A binder for this site on the Treponema sulfatase-modifying factor protein had to suit a chemically mixed surface. Acidic and basic side chains lay among aromatic and aliphatic ones, mostly on loops, and covering a greasy patch in such a place risks cutting a neighbouring charge off from water.

The target sequence: MTRQKLASSADVVSIGVDSKYKLVAIPGSKYRMGATQVTQHLYKKVMGENPSSFGWGITGNRPVENLSWFDAVYFCNKLSMIEGLTPAYSVDGKTAPAFWGYTPHHGEGIASCVECNFSANGYRLPTNDEWEEAADGGESYTYSGSDKLDEVGWYRDNSKNETHPVAQKKPNGYGLYDMSGNVWEWVWDTHPSDPALRFGRGGSYCYYDETCRVADRGISAASKQDKRYGFRLLRPF

The starting nanobody: QLQLVESGGGLVQAGGSMRLSCAASRNLDFYYMGWHRQAPGKQRELVAKILDETTTYADSVKGRFTISRDNTKNTVYLQMNSLKVEDTAVYYCAAGVDEYYLDYWGQGTQVTVSS

The two are predicted to dock like this:
């Protein structure tokens, strides 16, 4: 039996609203991870607007950025509702994000706590541990998919200080792209010292290579819209 | 490796002015850079930080201190005016990718304000 049997069609699926966005089953886990960062095209399709600082390009296939952590969880629930899935997030017991009293991309936070139902089947941000498991790619390189960042990521030395279209570099061993570099990826976890802070993973187009290591983390205010931050989707089985 | 080297410290009389410089070994125009200080017997505290044109100051120095940077020289400055004896401390240059946690630190420069 060849190793190619591990890469069946059941391991990779498309999402309903954008057939170009792929989800990859993570071996040994009960979730699929987005093969790429959420693109400007996908984000605009779901949210009706594109907050990104970098241009659309030809197909809107650069990562979306310049969004807050709250915008990302808003997106996740909205996409889940469009696809008829149980949304993972709630604010004051409400899962429909239109009822959160929150307007995306206006630089404000949500005053009430955002809760996560990990038993839901809808889209969500990965946790730190889930992100790191997926980024490891079963390979344990310094960067996701290689010890040589130039092969797998966009960072200060090769990006010309801008984001780039997703999936233009080599993927990791699970078939995931850009988990080192391009944009920081918002994750679920709250900083233990301050609930207003959330983590980012993977580094960004504007940082040197040490920041893009799989093990490294960024920290930013959940309410901050930052052109260095985007996200990718997780969907449980 | 990124290195930060402070200069410009020394002795100054109260009411005087002083300018600190911090030279970075690499271009840091997308990094937060800042100054912290540690007075004898006290914890290290933020003085000022900068990213692009956005600055943040500790309340105790607002209106007296100005942080600035020159990306062509990879240097950040702290202009300290109307100095007080309470400003006596070792001043540290710091840099990082995070607004709240700076990973790279210089060795410090002593500022002593005499009455």
């Amino acid at each position: 039996m060849t190793r190619q049997k591990l890469a069946s069609s059941a391991d990779v699926v498309s999402i309903g609203v954008d057939s170009k966005y792929k989800l990859v089953a993570i071996p040994g886990s009960k979730y699929r991870m987005g093969a790429t960062q959420v693109t400007q095209h996908l984000y605009k399709k779901v949210m009706g607007e594109n907050p990104s600082s970098f241009g659309w390009g030809i197909t809107g296939n650069r990562p979306v950025e310049n969004l807050s952590w709250f915008d990302a969880v808003y997106f996740c629930n909205k996409l889940s509702m469009i696809e008829g899935l149980t949304p993972a997030y709630s604010v004051d017991g409400k899962t429909a994000p239109a009822f959160w009293g929150y307007t995306p991309h206006h630089g404000e936070g949500i005053a009430s706590c955002v809760e996560c139902n990990f038993s839901a089947n809808g889209y969500r941000l990965p946790t730190n541990d889930e992100w790191e498991e997926a980024a490891d790619g079963g390979e344990s390189y310094t960067y996701s998919g290689s010890d040589k960042l130039d092969e797998v990521g966009w960072y200060r030395d090769n990006s010309k200080n801008e984001t780039h279209p997703v999936a233009q570099k080599k993927p990791n061993g699970y078939g995931l792209y850009d988990m080192s570099g391009n944009v920081w990826e918002w994750v679920w976890d709250t900083h233990p010292s301050d609930p207003a802070l959330r983590f980012g993973r993977g580094g960004s187009y504007c940082y040197y290579d040490e920041t893009c290591r799989v093990a490294d983390r960024g920290i930013s205010a959940a309410s901050k819209q930052d052109k260095r931050y985007g996200f990718r989707l997780l969907r449980p089985f | 490796q990124l290195q930060l080297v402070e200069s410009g410290g020394g002795l100054v009389q109260a009411g005087g002015s002083m300018r600190l410089s911090c030279a970075a070994s690499r271009n840091l125009d997308f990094y937060y850079m800042g100054w912290h200080r540690q007075a004898p017997g006290k914890q290290r505290e933020l003085v000022a930080k900068i990213l692009d044109e956005t600055t943040t100051y500790a309340d105790s120095v607002k209106g007296r201190f100005t942080i600035s940077r020159d990306n062509t020289k990879n240097t950040v400055y702290l202009q300290m005016n109307s100095l007080k004896v309470e400003d006596t401390a070792v001043y540290y240059c710091a840099a990082g990718v995070d607004e709240y946690y700076l990973d790279y630190w210089g060795q410090g420069t002593q500022v002593t304000v005499s009455s």

All structures and binding outcomes here were computational estimates, and none was measured. Numbering runs sequentially along each chain, without an antibody scheme, and every residue mentioned with a number above 150 is the target's. Each mutant was compared with its parent, the best design up to that point.

## Mutant 1: Y101E, D103K

When Y101E and D103K were put into the binder's CDR3, predicted affinity rose. E101 kept the tyrosine's hydrogen bond to target H191 and its contact with I219, and added a salt bridge to R217. D103 had lacked a steady partner, whereas K103 paired with D216 and hydrogen-bonded to the R217 backbone. Matching these adjacent, opposite target charges probably helped, and both swaps were carried forward.

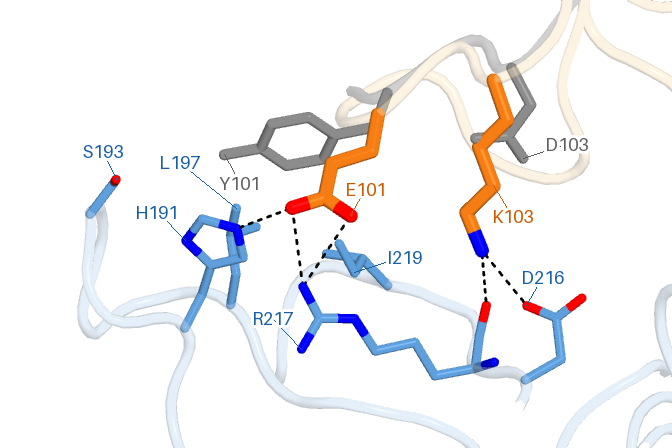
Y101E and D103K near target H191, D216 and R217, with old side chains gray, new ones orange and target residues blue. In every panel, a dashed line is a polar contact in that particular model; the description keeps to bonds found in a majority of the models.

## Mutant 2: F30N, V97T, D98N

As a result of F30N, V97T and D98N, computed affinity increased. In CDR1, N30 still touched target C206 but left N161, and its backbone hydrogen bond moved from R228 to Y207. In CDR3, T97 kept only the packing against Y207, giving up W184 and T211, while N98 lost a hydrogen bond to I219. These sparser contacts did not explain the gain. All three swaps joined the parent.

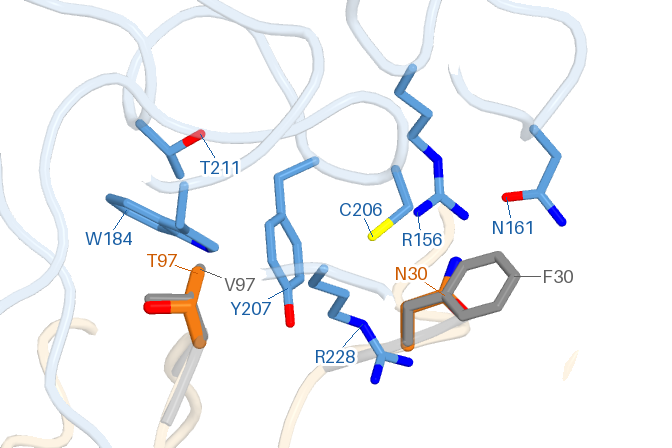
F30N and V97T near target N161, W184, C206 and Y207.

## Mutant 3: N30G, T97V, E101Y

N30G, T97V and E101Y rendered the nanobody a less potent binder in the prediction. V97 regained target W184, but G30 had no side chain to rest on C206. Y101 exchanged the glutamate's contacts, including the R217 salt bridge, for D216 and G218. The losses may have outweighed the recovered packing, and the parent stayed.

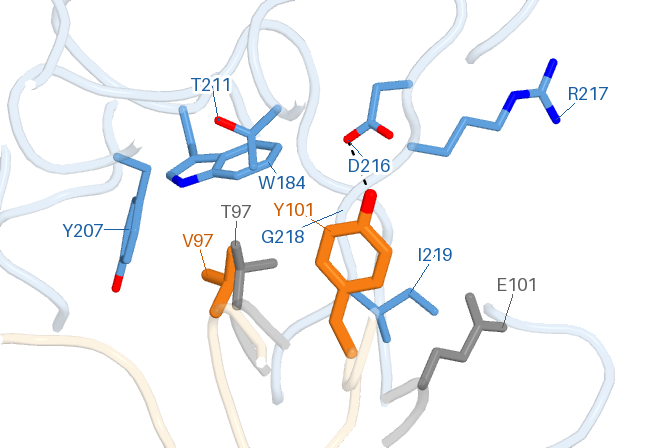
E101Y and T97V near target W184, Y207, D216 and R217.

## Mutant 4: R26Y, N98R, Y104H

With R26Y, N98R and Y104H, predicted affinity worsened sharply. In the parent, R26 of CDR1 had paired with target D209 and E210, Y104 of CDR3 had hydrogen-bonded to E210, and N98 had touched I219. The mutant could not be placed reliably on the target, so weaker attraction to that acidic helix was only a possible cause.

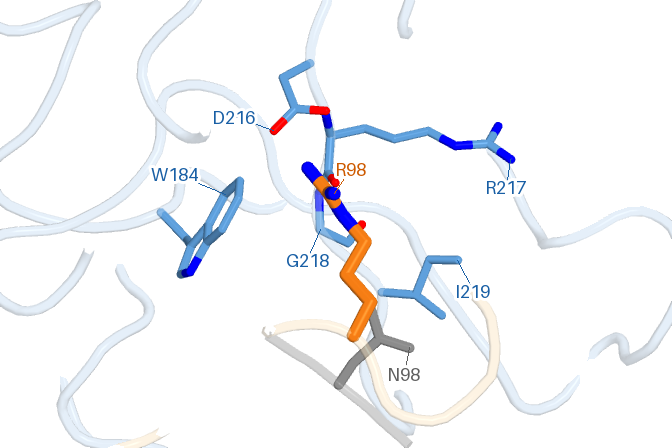
N98R laid onto the parent's pose, near target D216, R217 and I219.

## Mutant 5: N30F, E101Y

Compared with the parent, N30F and E101Y produced looser modelled binding. Both rings packed more widely, F30 adding target R156 and N161, and Y101 lying against H191 and L197. However, the H191 hydrogen bond and R217 salt bridge disappeared, suggesting that extra packing did not repay lost polar pairing.

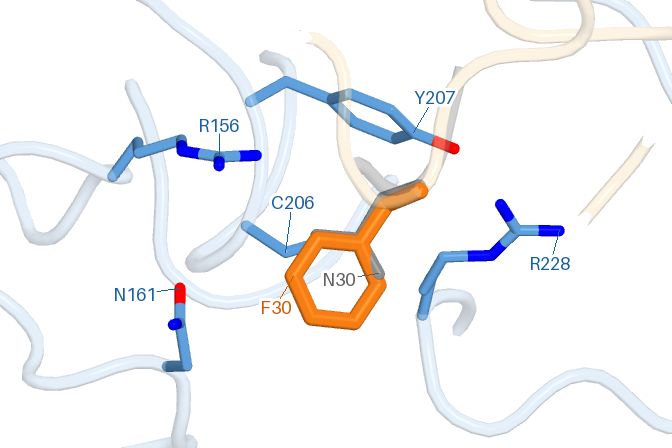
N30F near target R156, N161 and C206.

## Mutant 6: N30G, N98Y, E101Y

The prediction was that N30G, N98Y and E101Y weakened binding greatly. G30 lost target C206, and Y101 retained only I219. Y98 spread across L197, I219 and S220, while binder Y100 came away from L197 and I219, so the neighbouring tyrosines may have competed for one patch.

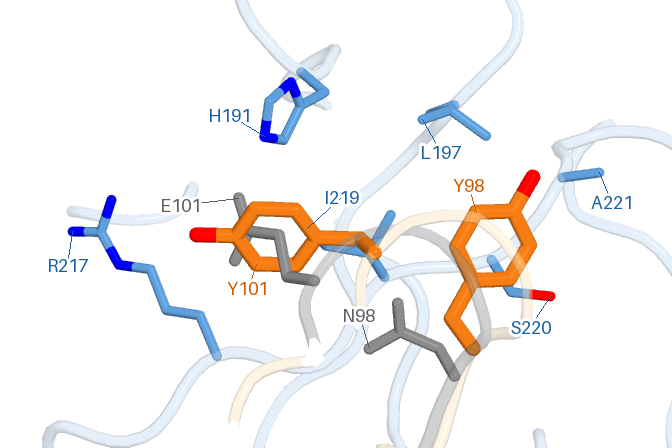
E101Y and N98Y near target H191, L197, I219 and S220.

## Mutant 7: N27M, N98I, Y100F

When N27M, N98I and Y100F went into the binder, predicted affinity fell steeply. N27 in CDR1 had hydrogen-bonded to target R156 and Y208, while N98 and Y100 had rested against I219. Each swap removed a hydrogen-bonding group, but without a trustworthy model of the new complex the cause remained open.

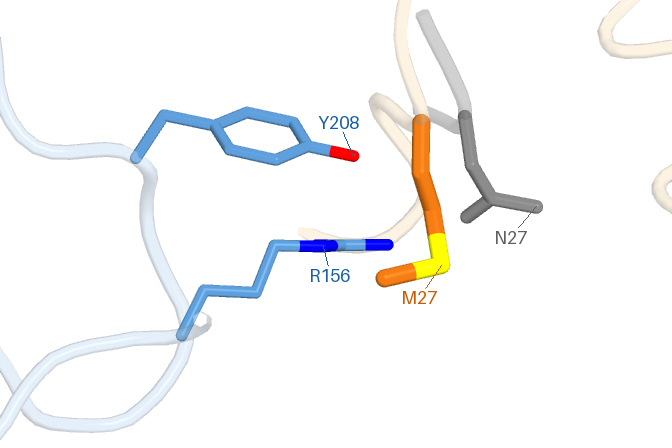
N27M laid onto the parent's pose, near target R156 and Y208.

## Mutant 8: R26K, Y31L, T97Q

As a result of R26K, Y31L and T97Q, expected affinity decreased greatly. K26 kept the positive charge yet lost the salt bridges to target D209 and E210, perhaps for want of arginine's reach and forked tip. L31 in CDR1 still met Y207 and Y208 but lacked the hydrogen bond to the Y208 backbone. A new bond from Q97 to W184 did not rescue the mutant.

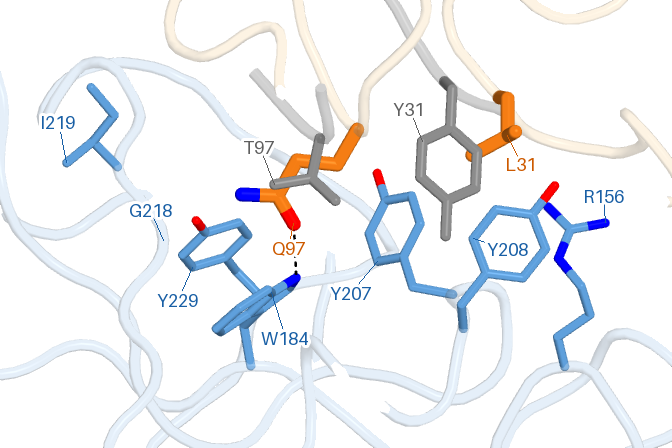
Y31L and T97Q near target W184, Y207 and Y208.

## Mutant 9: R26K, Y31F, Y104K

R26K, Y31F and Y104K rendered modelled binding far weaker. K104 replaced a hydrogen bond to target E210 with a salt bridge, but K26 again lost its acidic partners. F31 preserved the ring packing without the bond to Y208, hinting that the tyrosine hydroxyl mattered. Binder E101 also lost its bond to H191.

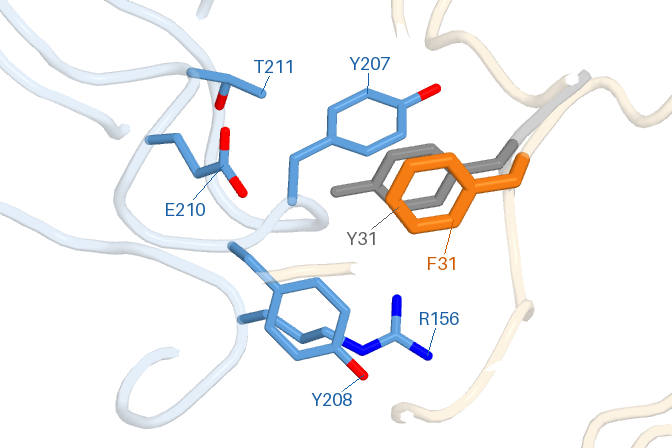
Y31F near target Y207 and Y208.

## Mutant 10: Y31V, E101T, K103R

With Y31V, E101T and K103R, computed affinity worsened. R103 maintained the salt bridge to target D216 and reached T211. V31, though, lost the Y208 hydrogen bond, and the short, neutral T101 only grazed G218 and I219, leaving H191 and R217. Those polar losses were the likelier cause.

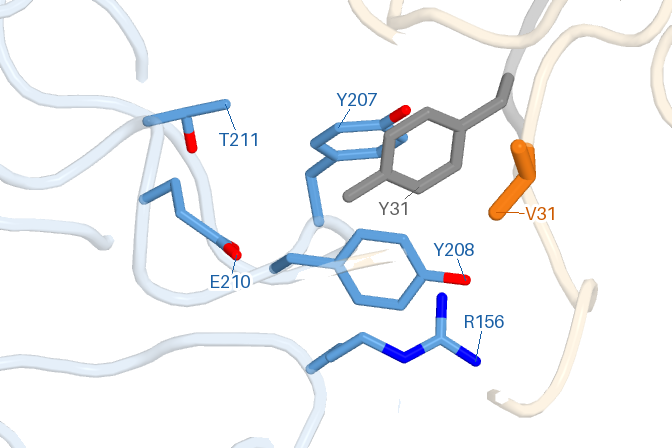
Y31V near target Y207, Y208 and T211.

## Mutant 11: D29E, Y31V

Against the parent, D29E and Y31V in CDR1 produced much looser predicted binding. E29 preserved the backbone hydrogen bond to target R156. V31 still touched Y208 but lost its hydrogen bond there and its contact with Y207, while binder E101 lost its bond to H191. Valine may have been a poor substitute for the phenol ring, although its effect was not isolated.

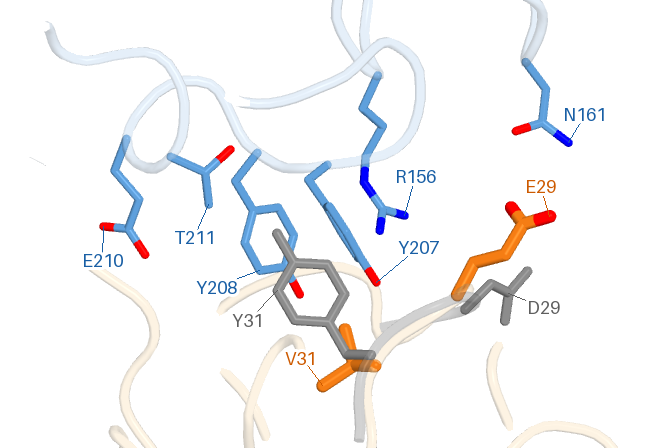
Y31V and D29E near target R156, Y207 and Y208.

## Mutant 12: R26I, T97F

R26I and T97F were expected to weaken binding severely. F97 added target T211 to its Y207 contact. I26 stayed against Y208 but could not pair with D209 or E210, and binder N27 and E101 lost hydrogen bonds to Y208 and H191, respectively. Hydrophobic contact apparently did not replace these polar links.

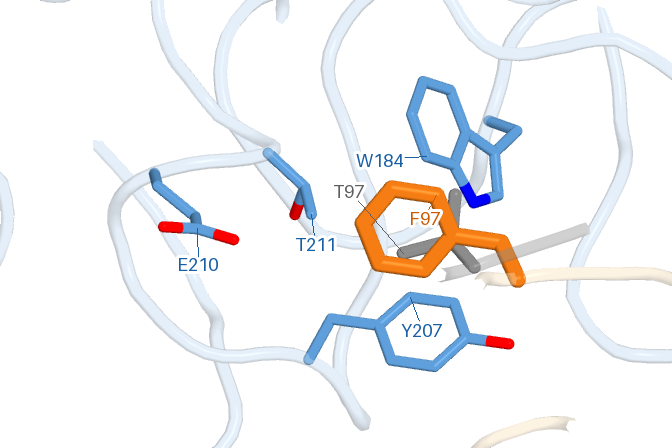
T97F near target W184, Y207 and T211.

## Mutant 13: T97S, Y100F

When T97S and Y100F were introduced, predicted affinity fell. S97 stayed on target Y207 and gained a backbone hydrogen bond to it, while F100 held L197 and I219 but left S220. Binder N30 and E101 lost their respective bonds to Y207 and H191, so trimming a methyl and a hydroxyl may have shifted the wider fit.

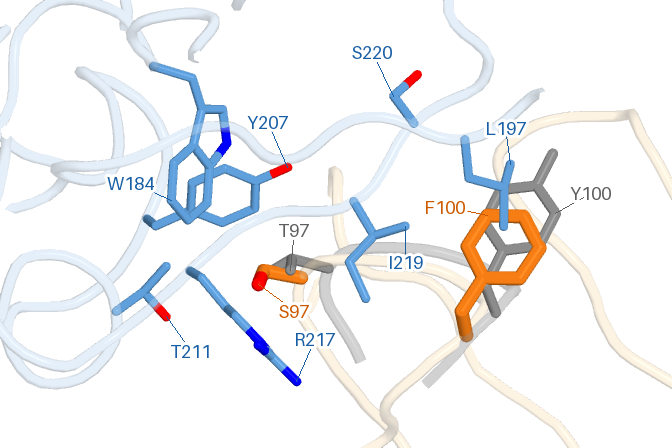
Y100F and T97S near target L197, Y207, I219 and S220.

## Mutant 14: M33V, G96S

As a result of M33V in CDR1 and G96S in CDR3, modelled affinity increased. Neither position made steady contact with the target before or after. Elsewhere, binder N30 gained a hydrogen bond to N161, and D52 in CDR2 formed salt bridges with K224 and R228. A branched valine and the replacement of a flexible glycine may have settled the loops. Both swaps entered the parent.

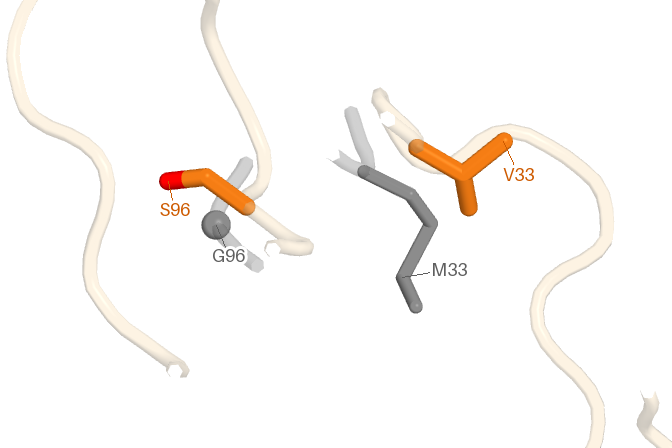
M33V and G96S, with no target residue close enough to be drawn.

## Mutant 15: N30F, E101Y

Applied to the new parent, N30F and E101Y rendered predicted binding weaker. F30 lay against target N161, C206 and Y207 but gave up the N161 hydrogen bond. Y101 again forfeited the H191 bond and R217 salt bridge. As in mutant 5, the pair of rings seemed to suit this surface less than the polar pair.

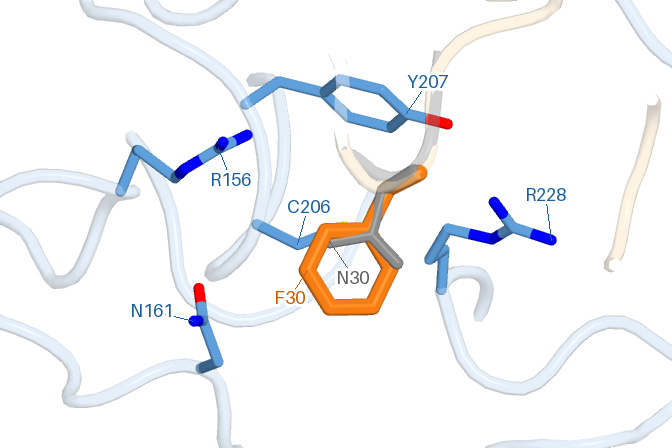
N30F near target N161, C206 and Y207.

## Mutant 16: R26F, T97S

With R26F and T97S, computed affinity worsened. S97 reproduced the threonine's contacts with target Y207. F26 remained against Y208 but lost the D209 salt bridge, a plausible cause, and binder N30 lost its bond to N161. The parent was retained.

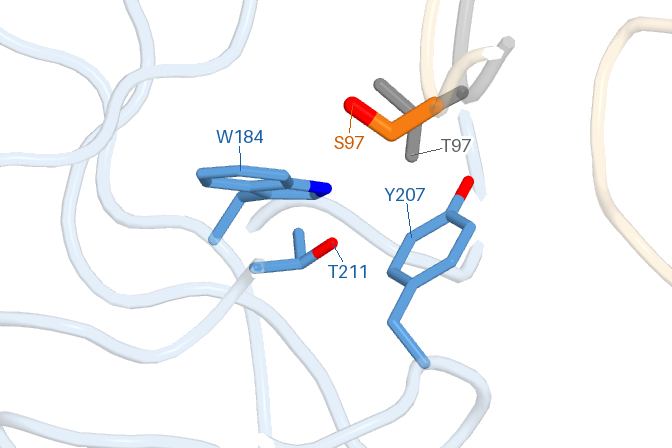
T97S near target W184, Y207 and T211.

## What the predictions favored

The best design was mutant 14, carrying F30N, M33V, G96S, V97T, D98N, Y101E and D103K. It was predicted to bind far better than the start, with moderate confidence in its modelled interface.

Its sequence: QLQLVESGGGLVQAGGSMRLSCAASRNLDNYYVGWHRQAPGKQRELVAKILDETTTYADSVKGRFTISRDNTKNTVYLQMNSLKVEDTAVYYCAASTNEYELKYWGQGTQVTVSS

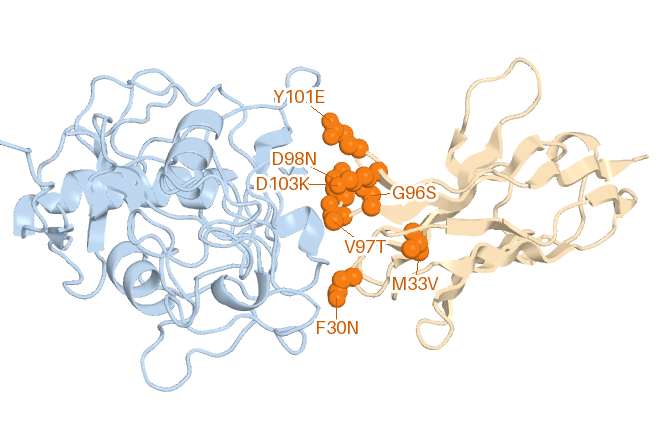
The whole final complex, with the target pale blue, the binder pale orange and side chains that differ from the start as orange spheres.

The predictions favored charges matched to local partners: binder R26 with target D209, D52 with K224 and R228, E101 with R217, and K103 with D216. They favored tyrosines at binder position 31 against Y207 and Y208, at 100 across L197, I219 and S220, and at 104 beside E210. Compact polar residues completed the interface, with N27 and the D29 backbone at R156, N30 at N161 and C206, T97 at Y207, and N98 at I219. V33 and S96 together appeared to help indirectly.

Because swaps always came in groups, preferences at single positions remained inferences. The combinations to avoid, by prediction, were those that replaced R26, Y31 or E101, put a bulky side chain at 98, or removed the hydroxyl of Y100. On this target, extra packing was generally disfavored when it cost a salt bridge.